Student: How does an antibody grip a surface of short polar side chains, exposed backbone and scattered charges, where every hydrogen bond must compete with water? The site lies on the strands and loops of the Rieske iron-sulfur subunit of the cytochrome bc1 complex.

The target: MNARRRTVLAAGAAGAAALATGCGSSDGDGGGDATGTPPTSDGASPGAAGGVELARTADIPVGGGTVFKERKVVVTQPEEGEFKAFSAVCTHASCLVSTVSDGTINCPCHGSRYGITDAAVEAGPATRPLPAEQISVSGGAIRLT

The starting Fv: VH: QVQLQESGPGLVKPSETLSLTCTVSGFSLGNKNWHWVRQAPGKGLEWLGVIMGLEDTTYNTPFTSRLTISVDTSKNQFSLKLSSVTAADTAVYYCARTYGGAFLHWGQGTLVTVSS VL: EIVLTQSPDFQSVTPKEKVTITCRASQSVGKNLHWYQQKPDQSPKLLIKHASTLQSGIPSRFSGSGSGTDFTLTINSLEAEDAATYYCQQSQSLPWTFGQGTKLEIK

Backbone model:
């Protein structure tokens, strides 16, 4: 059996472990439903009233992506200026994907890998792609809609 | 131009820890998959493990209790530690990078001999 | 764990001839099968990725075919410099594995 040990970036291991545990607790626990109507939105903020900002476009590597564990979403940038979003919930055993590297979204539990363009399975044991998530990109901001 | 270069002691005593470092130039370590592969004299290639995206490590089954792969982003290096070595761990050790699952970049390899 | 079995283990070959090396996987790897050449005292060199895609800079006499469990590396007109050991490798599932190698020597 493979021993998977998480290598901690400068940010520290305790945070990563807590995120993985909390994020894996529920399918119906949508961070999206907790965002309701933000009280700070006004009519002058186009596109901001209904969406939760995930990141700036500069936060998403070109040819790569970034996993947002608290929202259970992964955002990729397959080509410069082209952004995609997918569920971070692995379709094999419901672990959260943890990294995006060398053109794939990687699940740490059993080694499933998904392509960054369309989240198609590139290596099993998963057999179905990650579901797409809707985002909007404007003003350098990426919002979950 | 991407270059990978292994460094570390070429001789290690039995029961001690083998420690190697791979220095990477031409790429930063992030968003990539970094591997260690070894080859005993006259033998085939043996995959040891990977660190993916600076964070996720996976080790080949025989090495799960003895192997650690780690990174130092400030030096653009990743490292291997293999504890409790025996003569069976004598090999040429390669650091390598994959893209799409294929080993595209290899270090030149460094021989580590385990001997008293 | 996916075991890769190459055939033959060793072959003595004549220049200009066609050489075929096979790799059989113990379970399906799809197209996630790659081929390497290793000359004595050198690092492995990627030849073919994803079963059939020729790596940049590799001579066109090299080709690969197959999917699932049965794969072939072909050298269509052997050159003397092709004397080497050849390995297949799968990236379908962890742990990643290599075949045992096929050594080609020139007669």
């Amino acid at each position: 059996m493979n021993a998977r040990r998480r290598t901690v970036l400068a940010a520290g291991a305790a945070g990563a472990a807590a995120l993985a545990t909390g994020c894996g607790s529920s399918d119906g626990d949508g961070g999206g439903d907790a965002t309701g109507t933000p009280p700070t939105s006004d009519g002058a903020s186009p596109g901001a009233a209904g969406g939760v900002e995930l990141a700036r476009t500069a936060d998403i590597p070109v040819g790569g992506g970034t996993v947002f564990k608290e929202r259970k979403v992964v955002v990729t940038q397959p080509e410069e200026g082209e952004f995609k979003a997918f569920s971070a919930v692995c379709t094999h055993a419901s672990c959260l994907v943890s990294t995006v590297s060398d053109g794939t979204i990687n699940c740490p539990c059993h080694g499933s890998r998904y392509g960054i363009t369309d989240a198609a399975v590139e290596a099993g044991p998963a057999t179905r792609p990650l579901p797409a998530e809707q985002i909007s990109v404007s003003g350098g901001a990426i919002r979950l809609t | 131009q991407v270059q990978l270069q292994e460094s570390g002691p070429g001789l290690v005593k039995p029961s001690e820890t083998l420690s190697l470092t791979c220095t990477v130039s031409g790429f930063s370590l992030g968003n990539k998959n970094w591997h260690w592969v070894r080859q005993a004299p006259g033998k085939g290639l043996e995959w040891l493990g990977v660190i993916m995206g600076l964070e996720d490590t996976t080790y080949n089954t025989p090495f799960t209790s003895r192997l650690t792969i780690s990174v130092d982003t400030s030096k653009n290096q990743f490292s291997l530690k293999l504890s409790s070595v025996t003569a069976a761990d004598t090999a040429v050790y390669y650091c390598a990078r994959t893209y799409g699952g294929a080993f595209l970049h290899w270090g030149q390899g460094t021989l580590v001999t385990v001997s008293s | 764990e996916i075991v890769l079995t190459q055939s033959p283990d060793f072959q003595s070959v004549t220049p200009k001839e066609k050489v075929t090396i096979t790799c059989r996987a113990s379970q399906s790897v799809g197209k996630n099968l790659h081929w390497y050449q290793q000359k004595p005292d050198q690092s492995p060199k990627l030849l073919i990725k994803h079963a059939s895609t020729l790596q940049s800079g590799i001579p066109s006499r090299f080709s690969g075919s197959g999917s699932g469990t049965d794969f072939t590396l072909t050298i269509n007109s052997l050159e003397a410099e092709d004397a080497a050991t050849y390995y297949c490798q799968q990236s379908q599932s962890l742990p990643w594995t290599f075949g045992q190698g096929t050594k080609l020597e020139i007669k």

Tutor: Every structure and binding outcome here is computed rather than measured. Numbering runs sequentially along each chain, and each variant is made from, and compared with, the best design so far, the incumbent.

Student: VH Met52, in CDR-H2, rests against target Asn106. True or false: M52A changes binding very little.

Tutor: False; predicted binding deteriorates sharply, and no reliable pose emerges. Alanine is probably too short to supply methionine's packing.

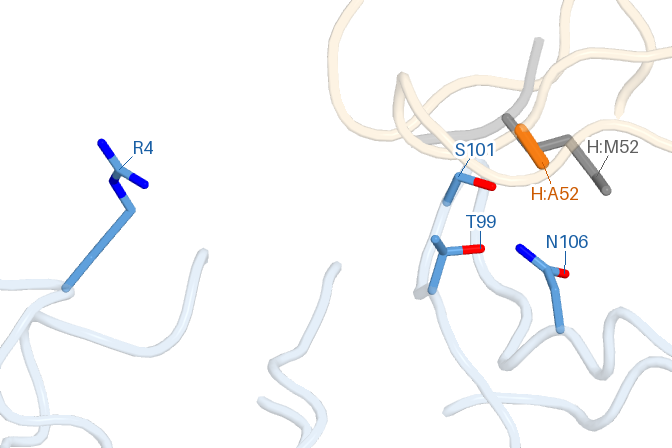
VH M52A near target Ser101 and Asn106, with the old side chain gray, the new one orange and target residues blue. Here and below, any dashes link polar atoms that lie close in one sampled model; the discussion ignores those that don't recur across predictions.

Student: Neighbouring VH Gly53 grazes target Ser101. Predict the outcome of G53Q on complex formation.

Tutor: It is predicted to be strongly disfavoured, with no convincing placement of the antibody. The loop may need glycine's small size or backbone flexibility.

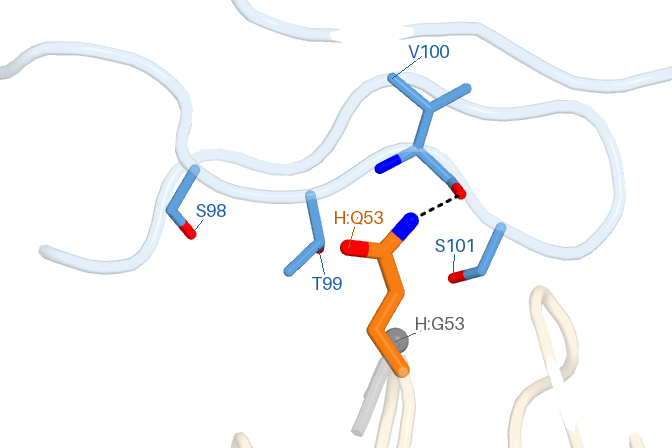
VH G53Q beside target Ser98 through Ser101.

Student: VH Arg97, in CDR-H3, forms a salt bridge with target Asp102. Tell me whether R97S affects binding.

Tutor: It seems to: modelled binding weakens greatly, and the pose becomes uncertain. Serine has neither the charge nor the reach to pair with that carboxylate, which likely explains the loss.

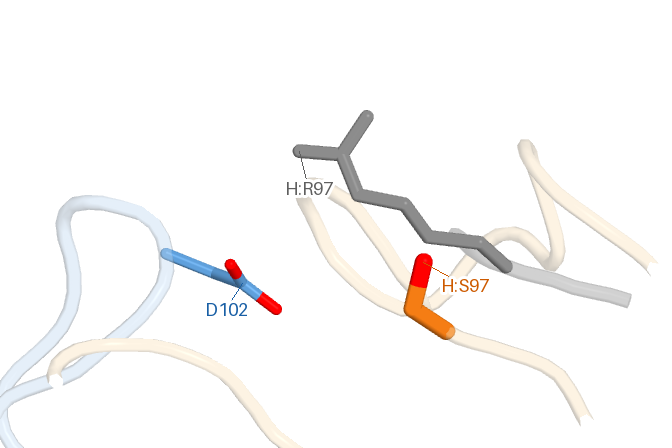
VH R97S and target Asp102.

Student: VH Gly101, also in CDR-H3, lightly brushes target Arg113. True or false: G101E makes little difference.

Tutor: False; computed binding deteriorates badly, leaving no trustworthy pose. Glutamate might seem a partner for arginine, but nearby target Glu122 could repel it.

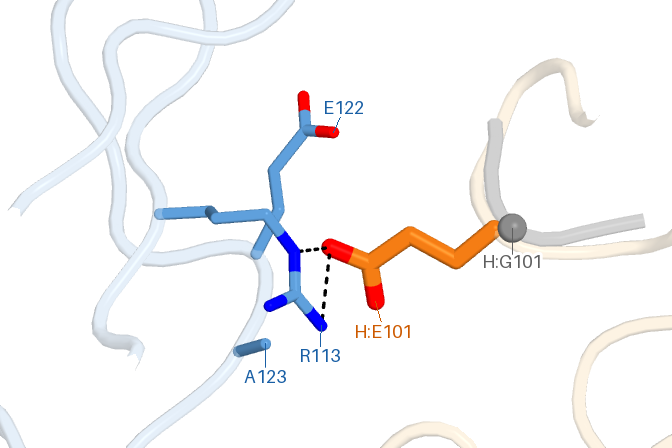
VH G101E near target Arg113 and Glu122.

Student: VL Leu94, in CDR-L3, lies against target Gly111. Predict the outcome of L94W.

Tutor: Complex formation is predicted to be favoured, and this variant becomes the incumbent. Tryptophan meets the same glycine, whose exposed backbone plausibly suits a broad, flat ring.

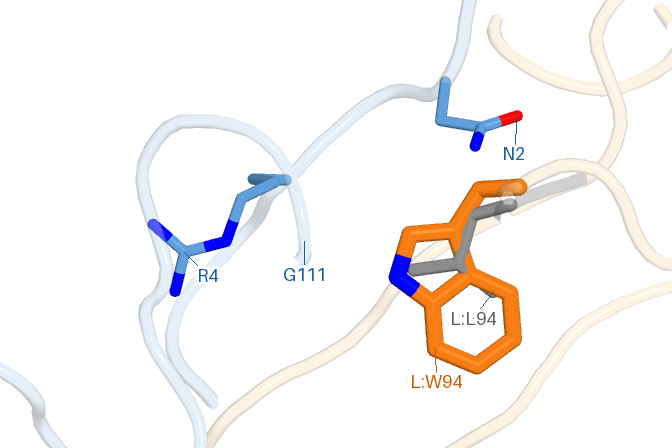
VL L94W with target Asn2, Arg4 and Gly111.

Student: In VH, Gly53 grazes target Ser101, Thr58 skims target Ala3 and Arg4, and Tyr59 bonds backbone to backbone with Ala3 while leaning on target Arg5. Do G53T, T58R and Y59M together affect binding?

Tutor: They seem to: predicted binding weakens drastically, without a credible pose. Replacing Gly53 is again a suspect, though the three effects cannot be separated.

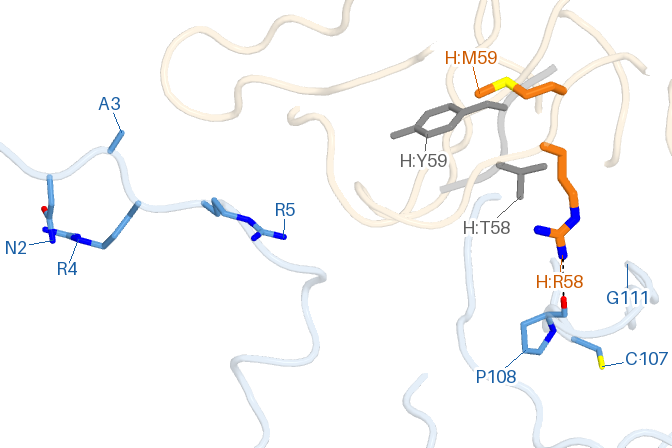
VH T58R and Y59M near target Ala3, Arg4, Arg5 and Pro108.

Student: VH Leu54, in CDR-H2, just reaches target Thr7. True or false: L54R changes binding very little.

Tutor: False; modelled binding deteriorates. Arginine finds no lasting partner, and VH Glu55 loses its contact with target Thr99, so the new charge may unsettle the loop.

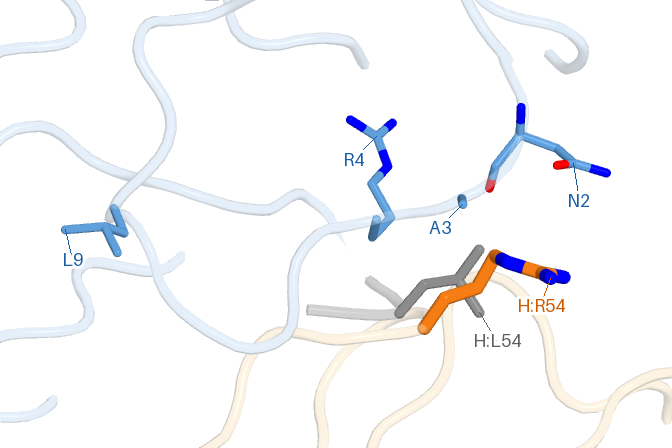
VH L54R with target Arg4 and Leu9.

Student: VH Asn33, in CDR-H1, hydrogen-bonds to target Ser101 and, through backbone, Asp102. VH Tyr59 meets target Ala3 and Arg5, and VL Trp94 covers target Gly111. Predict the outcome of VH N33T and Y59E with VL W94K.

Tutor: Complex formation is predicted to be heavily disfavoured, and no dependable arrangement appears. Losing two aromatic rings while altering a hydrogen-bonding residue may be too much, but no single mutation can be blamed.

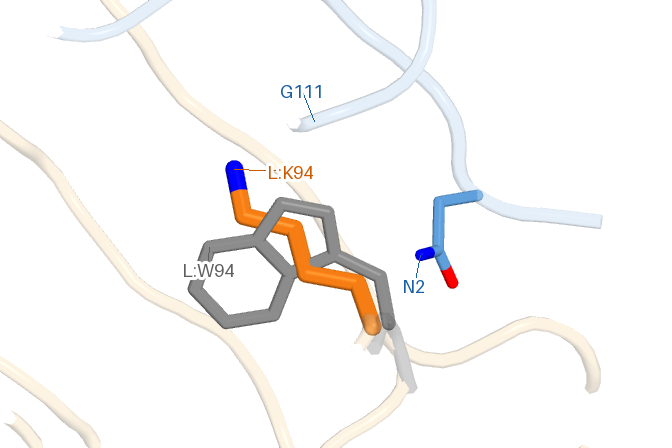
VL W94K, laid onto the incumbent's pose, near target Asn2 and Gly111.

Student: VH Asp56 hydrogen-bonds to target Ser98 and touches Thr99. VH Thr57 bonds to target Arg5's backbone, and VH Thr98 grazes target Asp102. Tell me whether VH D56E, T57E and T98F affect binding.

Tutor: They seem to: computed binding weakens severely, with the pose unresolved. Longer acids could spoil CDR-H2's hydrogen-bond geometry, or phenylalanine could crowd CDR-H3.

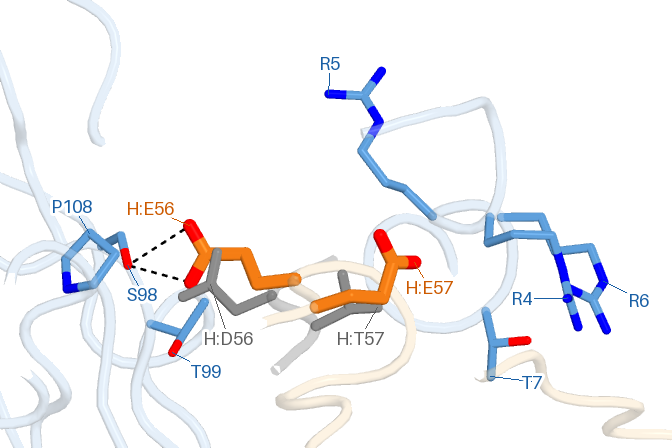
VH D56E and T57E near target Arg5, Ser98 and Thr99.

Student: Back to VH Gly101 and its faint contact with target Arg113. True or false: G101L changes binding very little.

Tutor: True, as predicted here, so the incumbent stays. Leucine nestles against target Arg113 and Glu122, but VH Glu55, VH Tyr99 and VL Ser91 lose their contacts with target Thr99, Asp102 and Arg113, respectively. Gains and losses apparently cancel. Since leucine is tolerated, glutamate's problem is more likely charge than size.

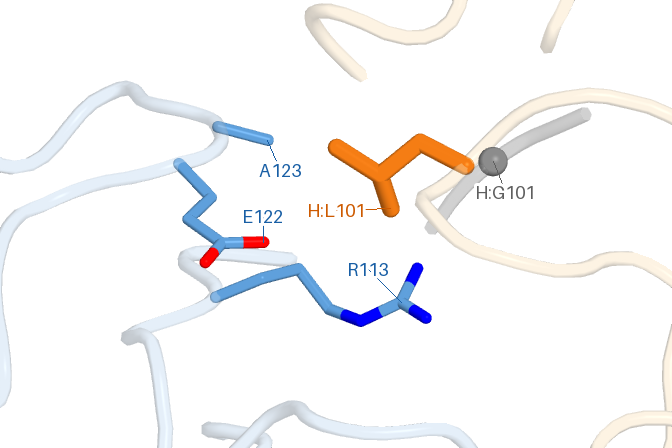
VH G101L beside target Arg113, Glu122 and Ala123.

Student: VH Ile51, in CDR-H2, has only a glancing contact with target Thr7. Predict the outcome of I51N.

Tutor: Complex formation is predicted to be disfavoured. Asparagine holds no stable contact, the pose moves, and VH Glu55 leaves target Thr99. Isoleucine may support the loop through hydrophobic packing within the antibody.

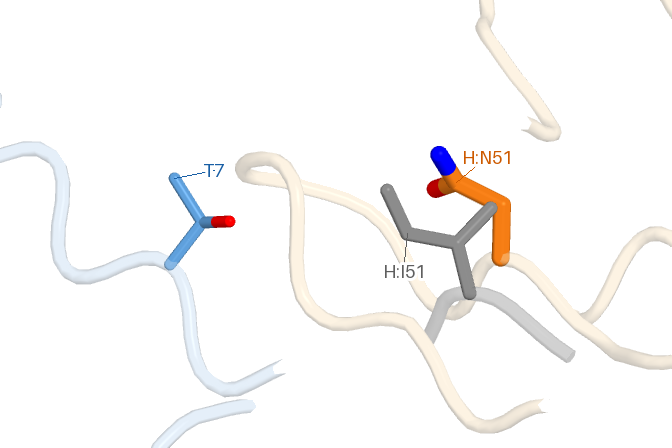
VH I51N and target Thr7.

Student: VL Asn32, in CDR-L1, hydrogen-bonds to the backbone of target Glu122. Does N32M affect binding?

Tutor: It seems to: predicted binding weakens. Methionine only skims Glu122, and probably cannot make up for the amide's hydrogen bond.

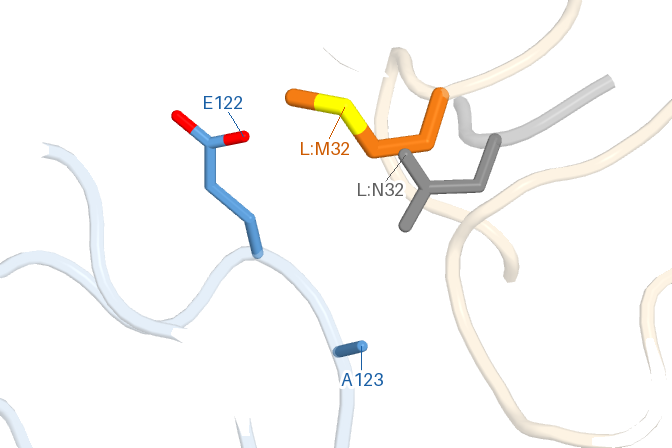
VL N32M beside target Glu122 and Ala123.

Student: VH Asn33 still bonds to target Ser101 and Asp102. True or false: N33D changes binding very little.

Tutor: False; predicted binding improves greatly, and Asp33 joins VL Trp94 in the incumbent. The pose shifts, with Asp33 hydrogen-bonding to target Thr99. VH Asn31 trades its bond with target Asp102 for bonds to the backbones of target Gly65 and Val100, and VH Met52 settles against target Ser98. VH Lys32 and Glu55 lose their contacts with Asp102 and Thr99. Perhaps repulsion from Asp102 nudges the new carboxylate toward a better-fitting arrangement.

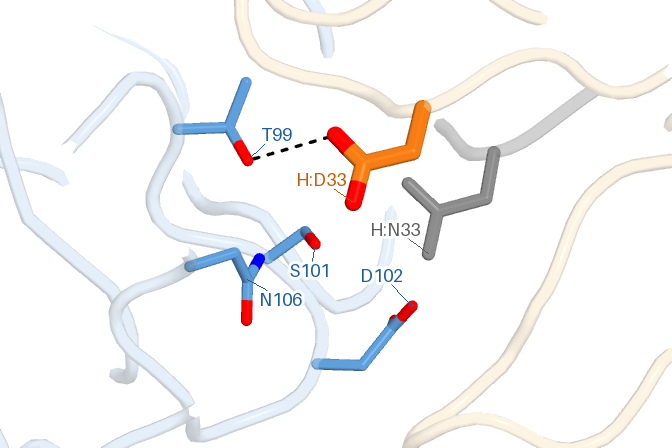
VH N33D among target Thr99, Ser101, Asp102 and Asn106.

Student: Now VH Asp33 bonds to target Thr99, VH Gly30 has no regular partner, and VL Asn32 bonds to target Arg113 and Glu122 while touching Ala123. Predict the outcome of VH G30A and D33T with VL N32R.

Tutor: Complex formation is predicted to be strongly disfavoured, with no well-defined pose. Removing the carboxylate and placing arginine beside target Arg113 are both plausible causes, though neither is isolated.

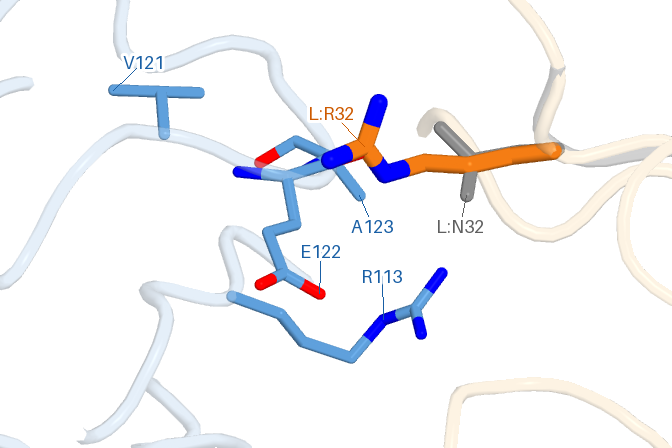
VL N32R, laid onto the incumbent's pose, near target Arg113 and Glu122.

Student: VH Thr57 brushes target Arg4 and Arg5, and VL Ser93 brushes target His110, Gly124 and Pro125. VL Trp94 bonds to the backbones of target Pro108 and His110 and covers His110 and Gly111. Tell me whether VH T57D with VL S93M and W94F affects binding.

Tutor: It seems to: modelled binding improves, and all three enter the incumbent. In a shifted pose, Met93 rests on Pro125, while Phe94 lies across Pro108, His110 and Gly111, keeping the backbone bond to His110. Asp57 has no persistent contact. Nonpolar packing against the prolines may help, but the credit belongs to the set.

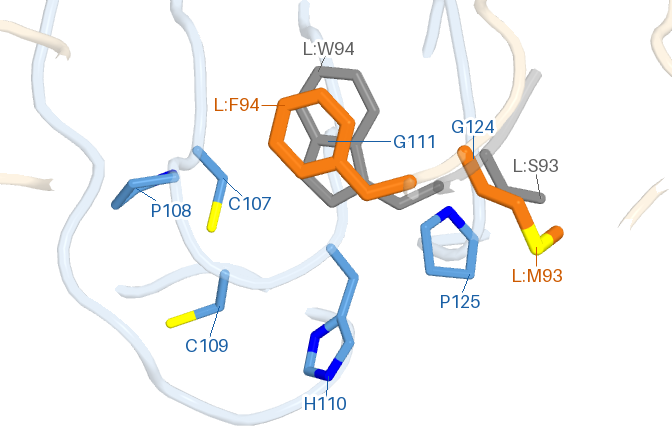
VL W94F and S93M near target Pro108, His110, Gly111 and Pro125.

Student: VH Asp33 bonds to target Thr99. VH Asp56 forms a salt bridge with target Lys69, bonds to Ser98 and touches Pro108, whose backbone bonds to VH Thr58. True or false: VH D33T, D56W and T58V change binding very little.

Tutor: False; computed binding deteriorates. The pose moves, with Thr33 only grazing target Ser101, and Val58 target Thr7 and Pro108. Trp56 presses against target Val8, Ser98 and Pro108, and VH Thr61 meets target Met1, but VH Asn31 and Met52 lose their hydrogen bonds. The added packing apparently cannot replace the polar network.

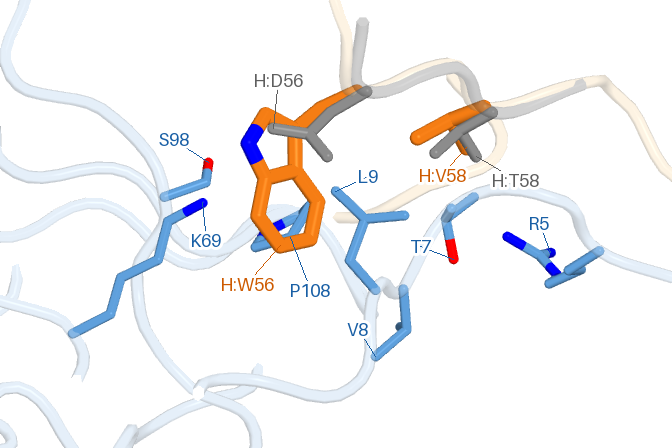
VH D56W and T58V near target Val8, Lys69, Ser98 and Pro108, with the old binder laid onto the new pose.

Student: Which design ranks best overall?

Tutor: The one carrying VH N33D and T57D with VL S93M and L94F. It is predicted to bind far better than the start, with a confidently modelled interface.

Its sequence: VH: QVQLQESGPGLVKPSETLSLTCTVSGFSLGNKDWHWVRQAPGKGLEWLGVIMGLEDDTYNTPFTSRLTISVDTSKNQFSLKLSSVTAADTAVYYCARTYGGAFLHWGQGTLVTVSS VL: EIVLTQSPDFQSVTPKEKVTITCRASQSVGKNLHWYQQKPDQSPKLLIKHASTLQSGIPSRFSGSGSGTDFTLTINSLEAEDAATYYCQQSQMFPWTFGQGTKLEIK

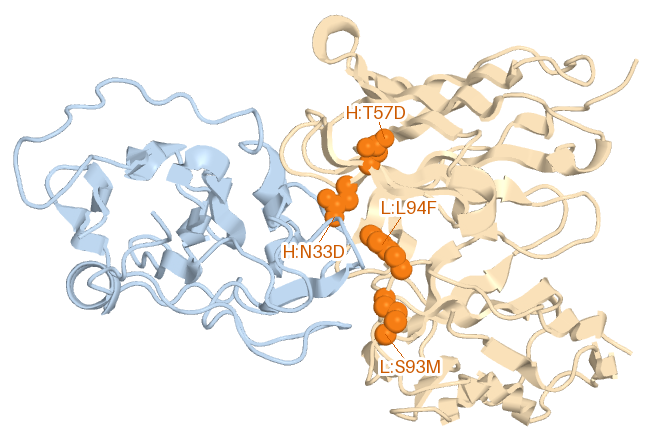
The final complex, with the target pale blue, the binder pale orange and side chains that differ from the start as orange spheres.

Student: So what does this target want from a binder?

Tutor: In VH, the predictions favour matched polar groups: Asp33 for target Thr99, Asn31 and Thr58 for exposed backbone, Glu55 and Asp56 for target Lys69, and Arg97 for target Asp102. They also favour a long Met52, a small Gly53, and hydrophobic Ile51 and Leu54.

In VL, they favour hydrogen bonds from Asn32 and Ser91 around target Arg113, an aromatic ring at position 94 over target Gly111 and, less certainly, Met93 against target Pro125. They argue against glutamate at VH 101, and against trading hydrogen bonds or salt bridges for hydrophobic bulk.